# Fitting a minibinder to a bacterial bis(5'-adenosyl)-triphosphatase

A surface made of loops and a short stretch of helix poses an awkward chemical problem. On this bacterial bis(5'-adenosyl)-triphosphatase, hydrophobic side chains lie among charged groups and exposed backbone, so a binder must cover the greasy parts without stranding polar groups away from water.

Target sequence: MATVFERIIAGELPCAKVYEDDRVFAFMDAGQVNPGHVIVASKAPYETLMDADEATAAALMTAAWRIARAVEAAFAPAGMTVLQANRAAGWQTVPHLHLHVLPRHADDGVELVWPRKEPGLEKLRELAARIRL

Starting minibinder, 92 residues long: MEIERIRSEEELEEFIEEVEELDEEELEEFLDEQLPEGDLSVDLVNSKGRPMRLWAFRQMNMRGRPALLLVSYRVDDPEAVAVQTQIEGKPR

Here is the predicted structure of the unmutated complex.
Amino acid sequence: MATVFERIIAGELPCAKVYEDDRVFAFMDAGQVNPGHVIVASKAPYETLMDADEATAAALMTAAWRIARAVEAAFAPAGMTVLQANRAAGWQTVPHLHLHVLPRHADDGVELVWPRKEPGLEKLRELAARIRL
Amino acid sequence: MEIERIRSEEELEEFIEEVEELDEEELEEFLDEQLPEGDLSVDLVNSKGRPMRLWAFRQMNMRGRPALLLVSYRVDDPEAVAVQTQIEGKPR
């Protein structure tokens, strides 16, 4: 099922392209929450980070790093948020693997808040043991 | 109104006004009916008779509820900026 990003990558929708290689297509986000906001998308239509092959995951982060440095130089933001969301519960709205390179400023209205809990070290070790790499 | 039958910018504006009145459940049913493949495109004209294309996409909003993304742009101008409108259902 095609997404808006697949249509942009195919040239079927206009965009302001920033960067492209064999695995990555990056373009300016249409909303520009803050000036310099870039979308860094996989060319292959993976939905989530967990679906992607290793080379694509690495290429996305490498491109995001390069772009973040260029955005910092061009826009001099007070901060930078690089984020990637998976599925609705993770805040993914377009089901096509992408990272945001988002310039940040004090009081820019973007909030990243989550309720912290205090499970204790024993529980943390138990949770860690379930993660098999 | 059916997305596939939109032919002018004026009809698109009327369509947006109608869909914006739908609640979340009504919007989901509308998207299931109108976008069974997830997206579609329609050719239309703007108020000056210039050719435009509208893409409609089924998406999710940040709360995990269905949303409609509309992207329109002039097909005869490679420098034209696409206009995007996201429609979310009214909460009940």

Every structure here, like every gain, loss and neutral result, is a computational estimate rather than a measurement.

The starting binder met the target mainly through its strands. Its D39 formed a salt bridge with target R7, while W55, F57, L69, V71 and Y73 covered a patch around target V4, L13 and P14. A script made each candidate by changing the working design, the highest-ranking sequence up to that point.

## Strands 4 and 2

The first candidate carried A82->F on strand 4 and ranked higher. Alanine had only grazed target P14, whereas phenylalanine rested against it, and binder P78 joined in. Aromatic faces pair well with proline rings, which probably explains the gain. F82 entered the working design.

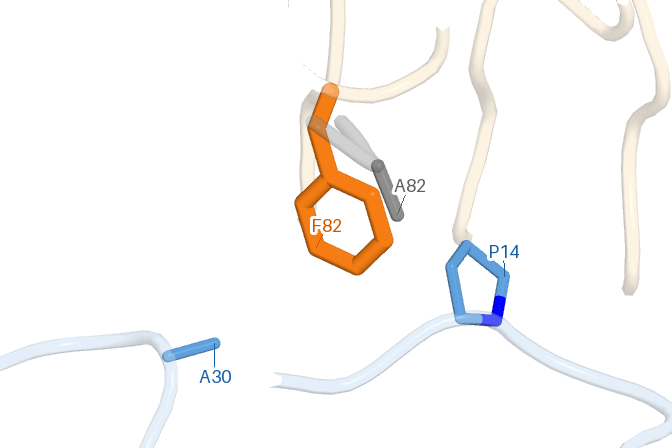
A82->F near target P14 and A30, with the old side chain in gray, the new one in orange and target residues in blue. These views use one predicted model apiece and draw its polar contacts as dashes; some don't hold up in repeat predictions, and the text doesn't count them.

F57->Y/M60->T, both on strand 2, ranked far lower. F57 had lain against target T3, V4, R7 and L13, and M60 had shared a backbone hydrogen bond with target T93. No reliable binding geometry emerged, and the two added hydroxyls could not be judged separately.

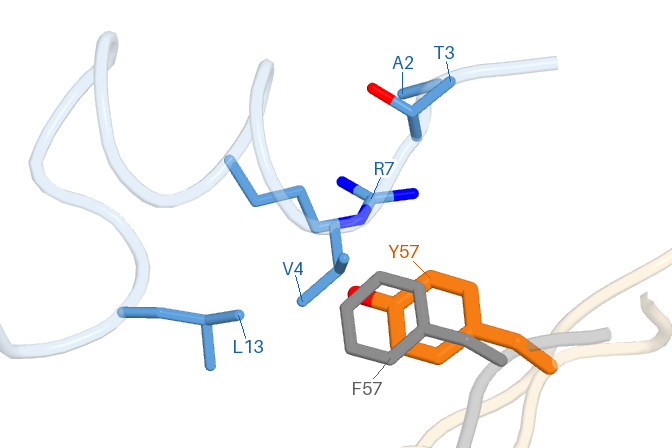
F57->Y beside target T3, V4, R7 and L13.

S41->Q/Q84->Y, on strands 1 and 4, was computed to be favorable, and both changes were kept. Position 41 made no consistent contact before or after. Y84 met target A30 as glutamine had, perhaps covering it better with a broad ring. Elsewhere, binder E37 gained a backbone hydrogen bond to target A2, and binder R58 reached target M1.

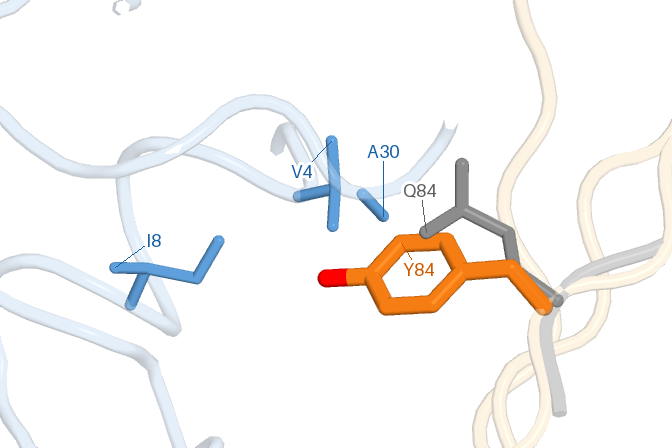
Q84->Y with target V4, I8 and A30.

## Strands 2 and 3 and their connecting loop

With N61->S/Y73->W, on strands 2 and 3, predicted affinity was much lower. Y73 had covered target L13 and P14 and hydrogen-bonded to the backbone of target E12, while N61 had skimmed target T93. The binder shifted, neither replacement held a contact, and its E37 and R58 interactions vanished.

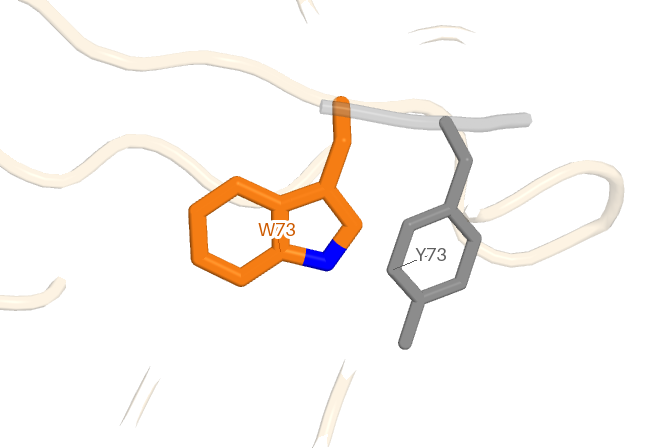
Y73->W, with the old binder laid onto the new pose and no target residue close enough to draw.

The loop change M62->V was computed to be strongly unfavorable. Methionine had leaned on target W91 and T93, and with valine the binder could not be placed reliably. A short, branched side chain probably lacked the reach to lie along the tryptophan.

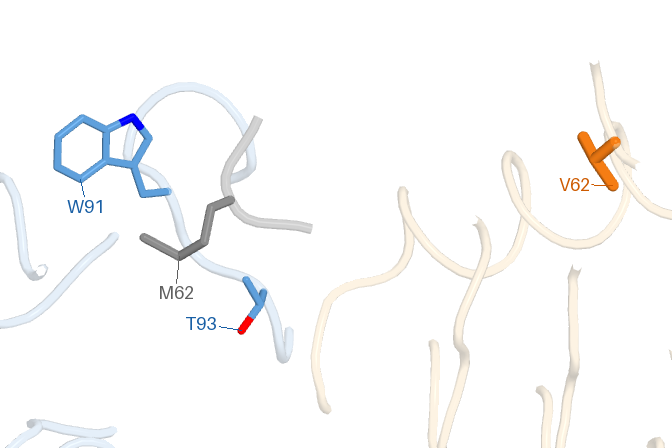
M62->V laid onto the earlier pose, beside target W91 and T93.

## The face over the target's helix

W55->Y, on strand 2, ranked far lower. Tyrosine still touched target R7 and L13, but binder E37 and R58 let go of the target's N-terminus. The smaller ring may have covered less surface in this setting, though the contacts did not fully explain the drop.

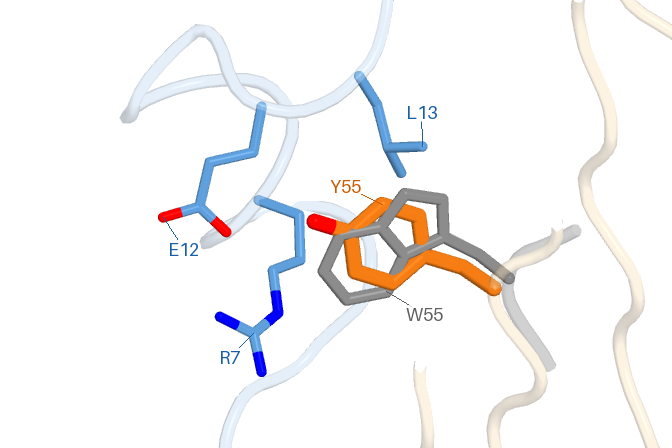
W55->Y with target R7, E12 and L13.

W55->Y/F57->Y/Q59->M, all on strand 2, ranked higher and became the working design. Y55 retained target R7 and L13, added target V4 and hydrogen-bonded to the arginine. Y57 kept target T3 and V4 but gave up R7 and L13. M59 settled against target T93, which glutamine had only brushed.

Farther away, binder E79, F82 and Y84 picked up target P14, C15 and I8 respectively, while the E37 and R58 contacts were again lost. Each new tyrosine had previously appeared in a much lower-ranking candidate, so these neighbors seem to have depended on one another, and none could take sole credit.

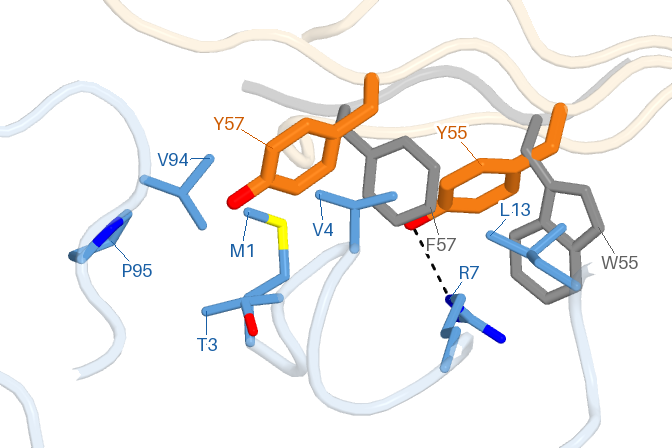
F57->Y and W55->Y among target T3, V4, R7 and L13.

D39->Y/Y55->F/F82->H had much lower predicted affinity. It removed the strand 1 carboxylate and the strand 2 hydroxyl that had both engaged target R7, and put a more polar ring where F82 had met target P14 and C15. Any of these could have contributed, and the modelled complex was too uncertain to say which.

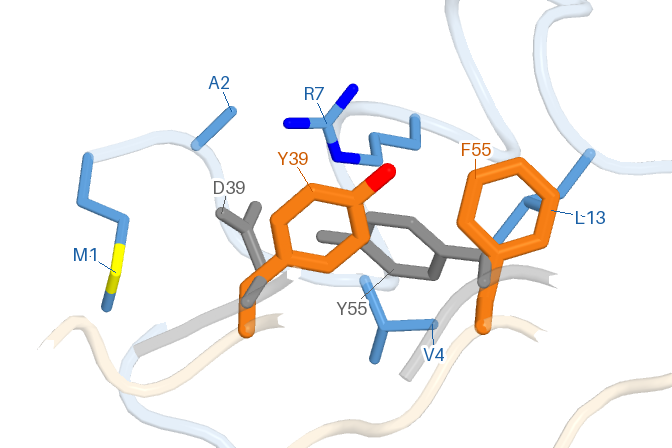
Y55->F and D39->Y near target V4, R7 and L13.

Y57->K/M62->F ranked far lower, with no dependable pose. Lysine replaced the ring over target T3 and V4 with a positive charge, possibly unwelcome near target R7. Rigid phenylalanine may also have fitted target W91 and T93 less well than flexible methionine.

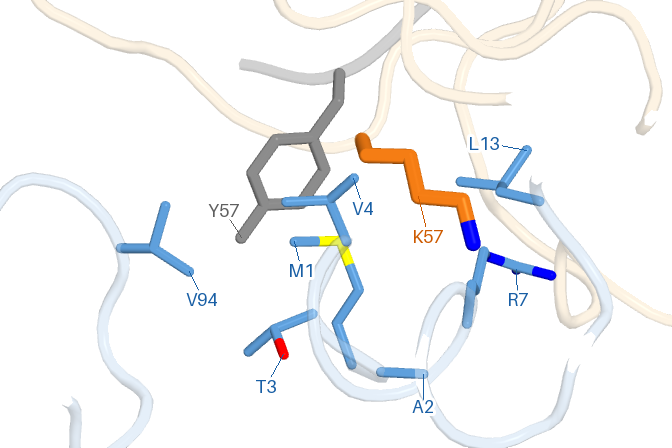
Y57->K laid onto the earlier pose, near target T3, V4 and R7.

D39->N/Y57->E was computed to be highly unfavorable and left the binder's placement unresolved. Asparagine resembles aspartate in shape but cannot form the salt bridge with target R7. Glutamate at 57 did not compensate, perhaps because it sacrificed the aromatic cover on target T3 and V4.

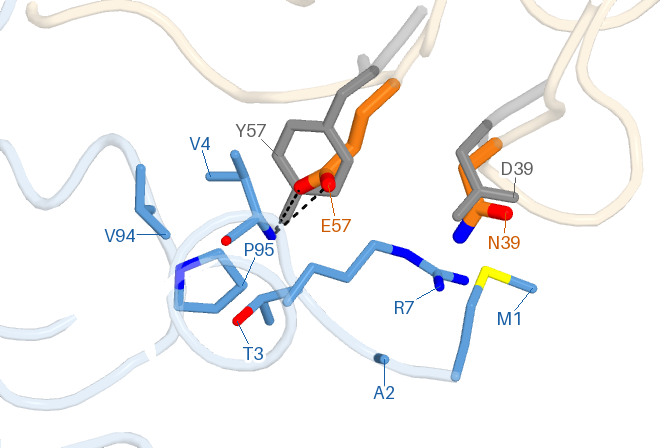
Y57->E and D39->N with target T3, V4 and R7.

## The leucine and proline patch and nearby loops

Y55->F/Y73->W ranked lower. F55 still lay on target R7 and L13 but lost the hydrogen bond and the contact with target V4. W73 stayed on target L13 and P14, and binder V71 reached that proline as P78 and E79 left it. The backbone bond from binder M60 to target T93 also disappeared, suggesting that even similar rings could disturb the wider fit.

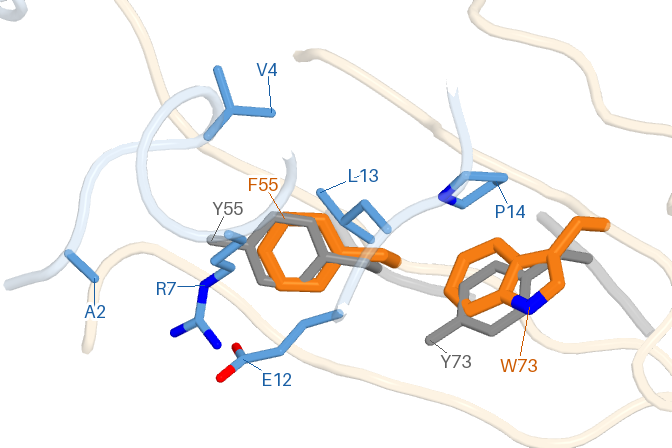
Y55->F and Y73->W with target V4, R7, L13 and P14.

For Y73->V on strand 3, predicted affinity was far lower. No convincing complex remained, probably because valine was too small to span target L13 and P14 as the tyrosine ring had.

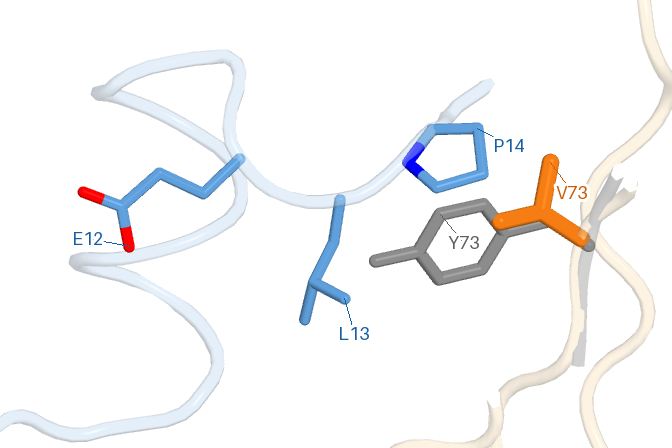
Y73->V laid onto the earlier pose, beside target E12, L13 and P14.

E37->M ranked about the same and was not adopted. Either side chain at this loop position only grazed target M1, so the extra hydrophobicity apparently had little to act on. Binder E79 lost its contact with target P14 at no evident cost.

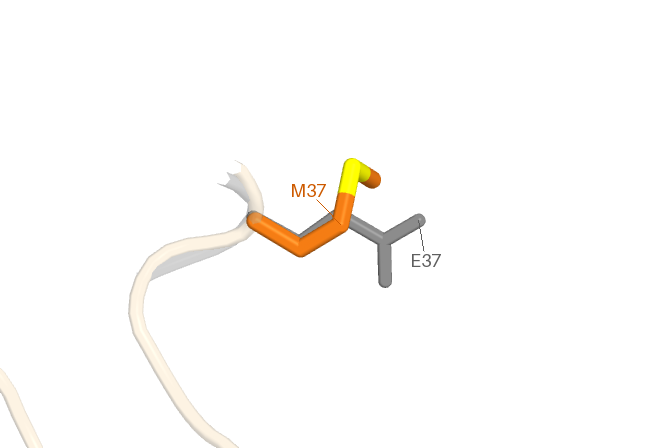
E37->M, with no target residue close enough to draw.

M60->A/E79->K/F82->Y ranked much lower and gave no trustworthy geometry. Alanine could in principle keep the backbone bond to target T93, but offered less surface for packing. The other changes reversed a loop charge beside target P14 and added a hydroxyl to the ring on target P14 and C15. Their shares of the loss were unclear.

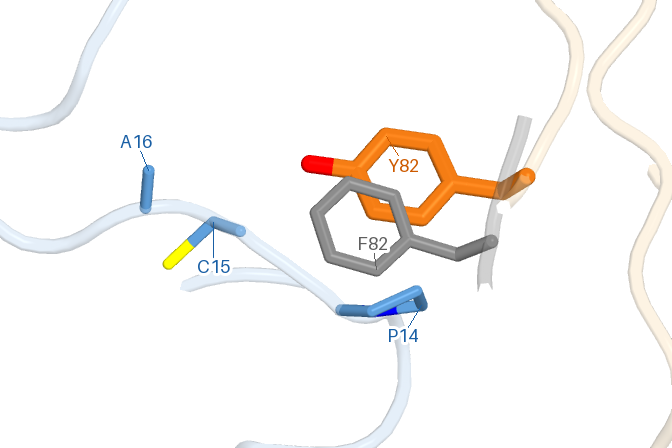
F82->Y beside target P14, C15 and A16.

G38->A/Y73->L was computed to be very unfavorable, with an uncertain binding mode. Leucine kept position 73 hydrophobic but lacked the flat face that had covered target L13 and P14. G38 had scarcely met target M1, though replacing a glycine could have restricted its loop.

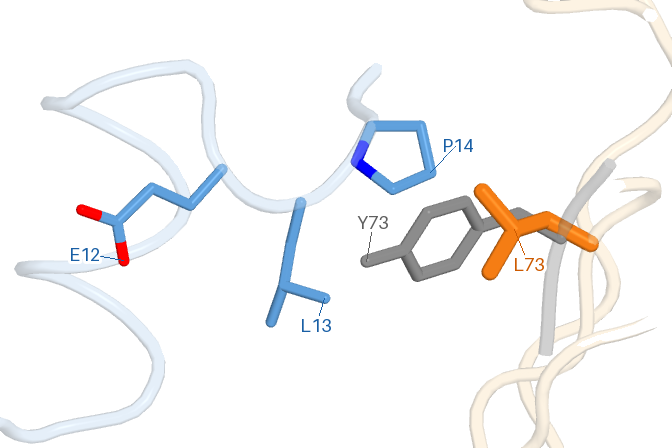
Y73->L near target E12, L13 and P14.

## Strand 4 and the target's arginine

G38->M/Y57->L/Y84->L ranked far lower and could not be positioned with confidence. Along with the loop glycine, it removed the ring on target T3 and V4 and the ring on target I8 and A30. In the working design, Y84 also hydrogen-bonded to the backbone of target P14, something a leucine side chain cannot do.

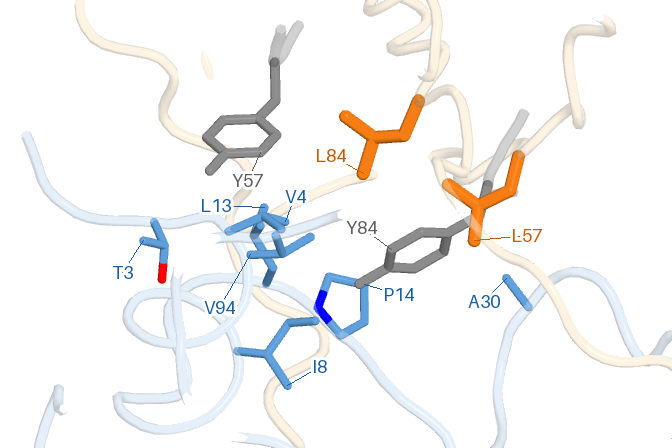
Y57->L and Y84->L laid onto the earlier pose, with target T3, V4, I8, P14 and A30.

F82->Y alone had much lower predicted affinity. The ring slipped from target C15 and only skimmed target P14, while binder E79 and Y84 lost target P14 and I8 respectively. The added hydroxyl presumably lacked room or a polar partner in this spot.

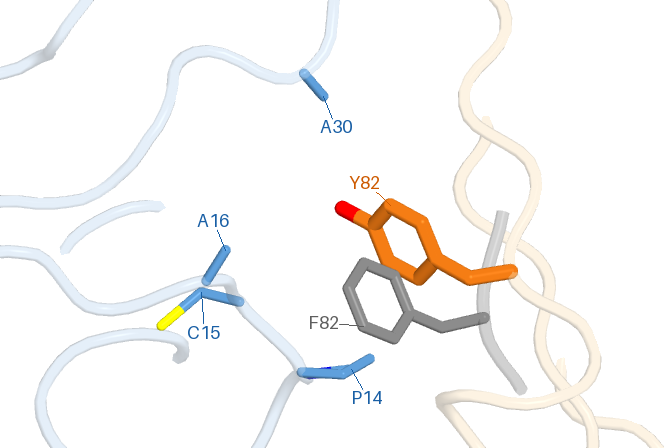
F82->Y with target P14, C15, A16 and A30.

D39->K on strand 1 was computed to be strongly unfavorable, and no credible pose was found. It replaced the salt-bridge partner of target R7 with another positive charge, likely turning attraction into repulsion.

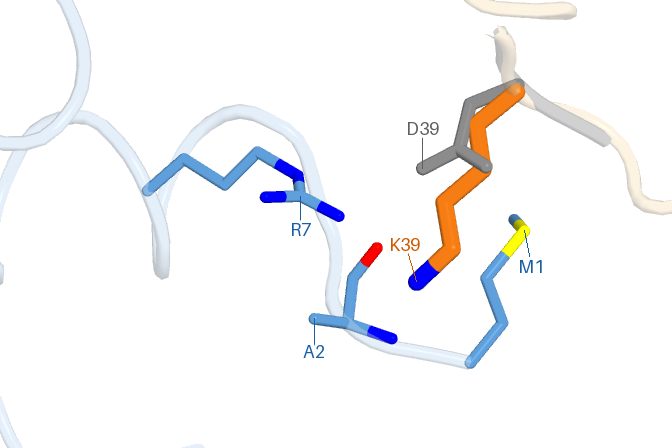
D39->K laid onto the earlier pose, near target M1, A2 and R7.

Y55->R/Y84->L ranked far lower, leaving the complex poorly defined. Arginine put a like charge where Y55 had hydrogen-bonded to target R7, and leucine removed the ring that had spanned target I8 and A30 and bonded to the P14 backbone. Both plausibly hurt.

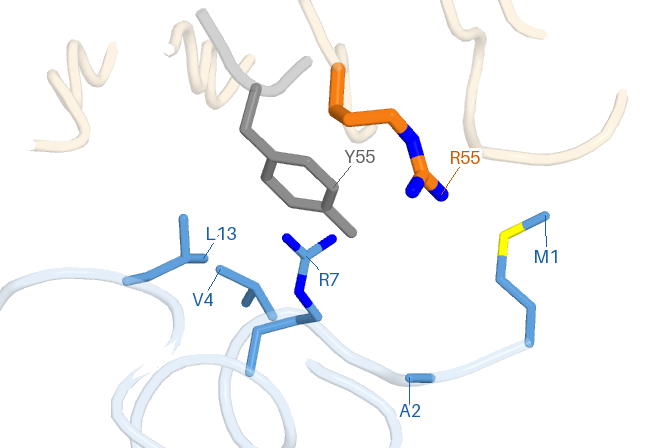
Y55->R beside target V4, R7 and L13.

## The interface as a whole

The best design overall combined A82->F, S41->Q/Q84->Y and W55->Y/F57->Y/Q59->M. It ranked far higher than the start, and its interface was predicted with confidence.

Final sequence: MEIERIRSEEELEEFIEEVEELDEEELEEFLDEQLPEGDLQVDLVNSKGRPMRLYAYRMMNMRGRPALLLVSYRVDDPEAVFVYTQIEGKPR

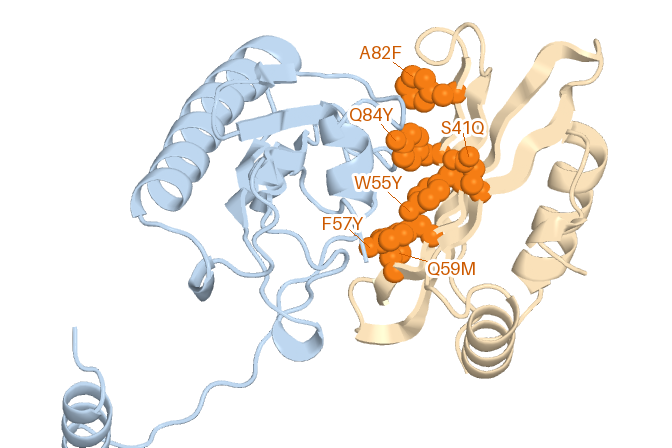
The final complex, with the target in pale blue, the binder in pale orange and side chains that differ from the start as orange spheres.

The predictions favored a broad aromatic face with a few well-placed polar groups. Around target R7, that meant an acid at binder position 39 and a hydrogen-bonding tyrosine at 55, the latter favored in the company of Y57 over target T3 and V4 and M59 against target T93. Along target L13, P14 and C15, they favored tyrosine at binder position 73 and phenylalanine at 82, with a tyrosine at 84 covering target I8 and A30 and bonding to the P14 backbone. At target W91 and T93, the preferred arrangement was a backbone hydrogen bond from binder position 60 and a long, flexible methionine at 62.

The same predictions argued against positive charge near target R7, aliphatic replacements for the interface rings, a short branched residue at binder position 62 and a hydroxyl on the ring at 82. They also favored treating binder positions 55, 57 and 59 as a unit, since a change that was costly alone belonged to the highest-ranking combination.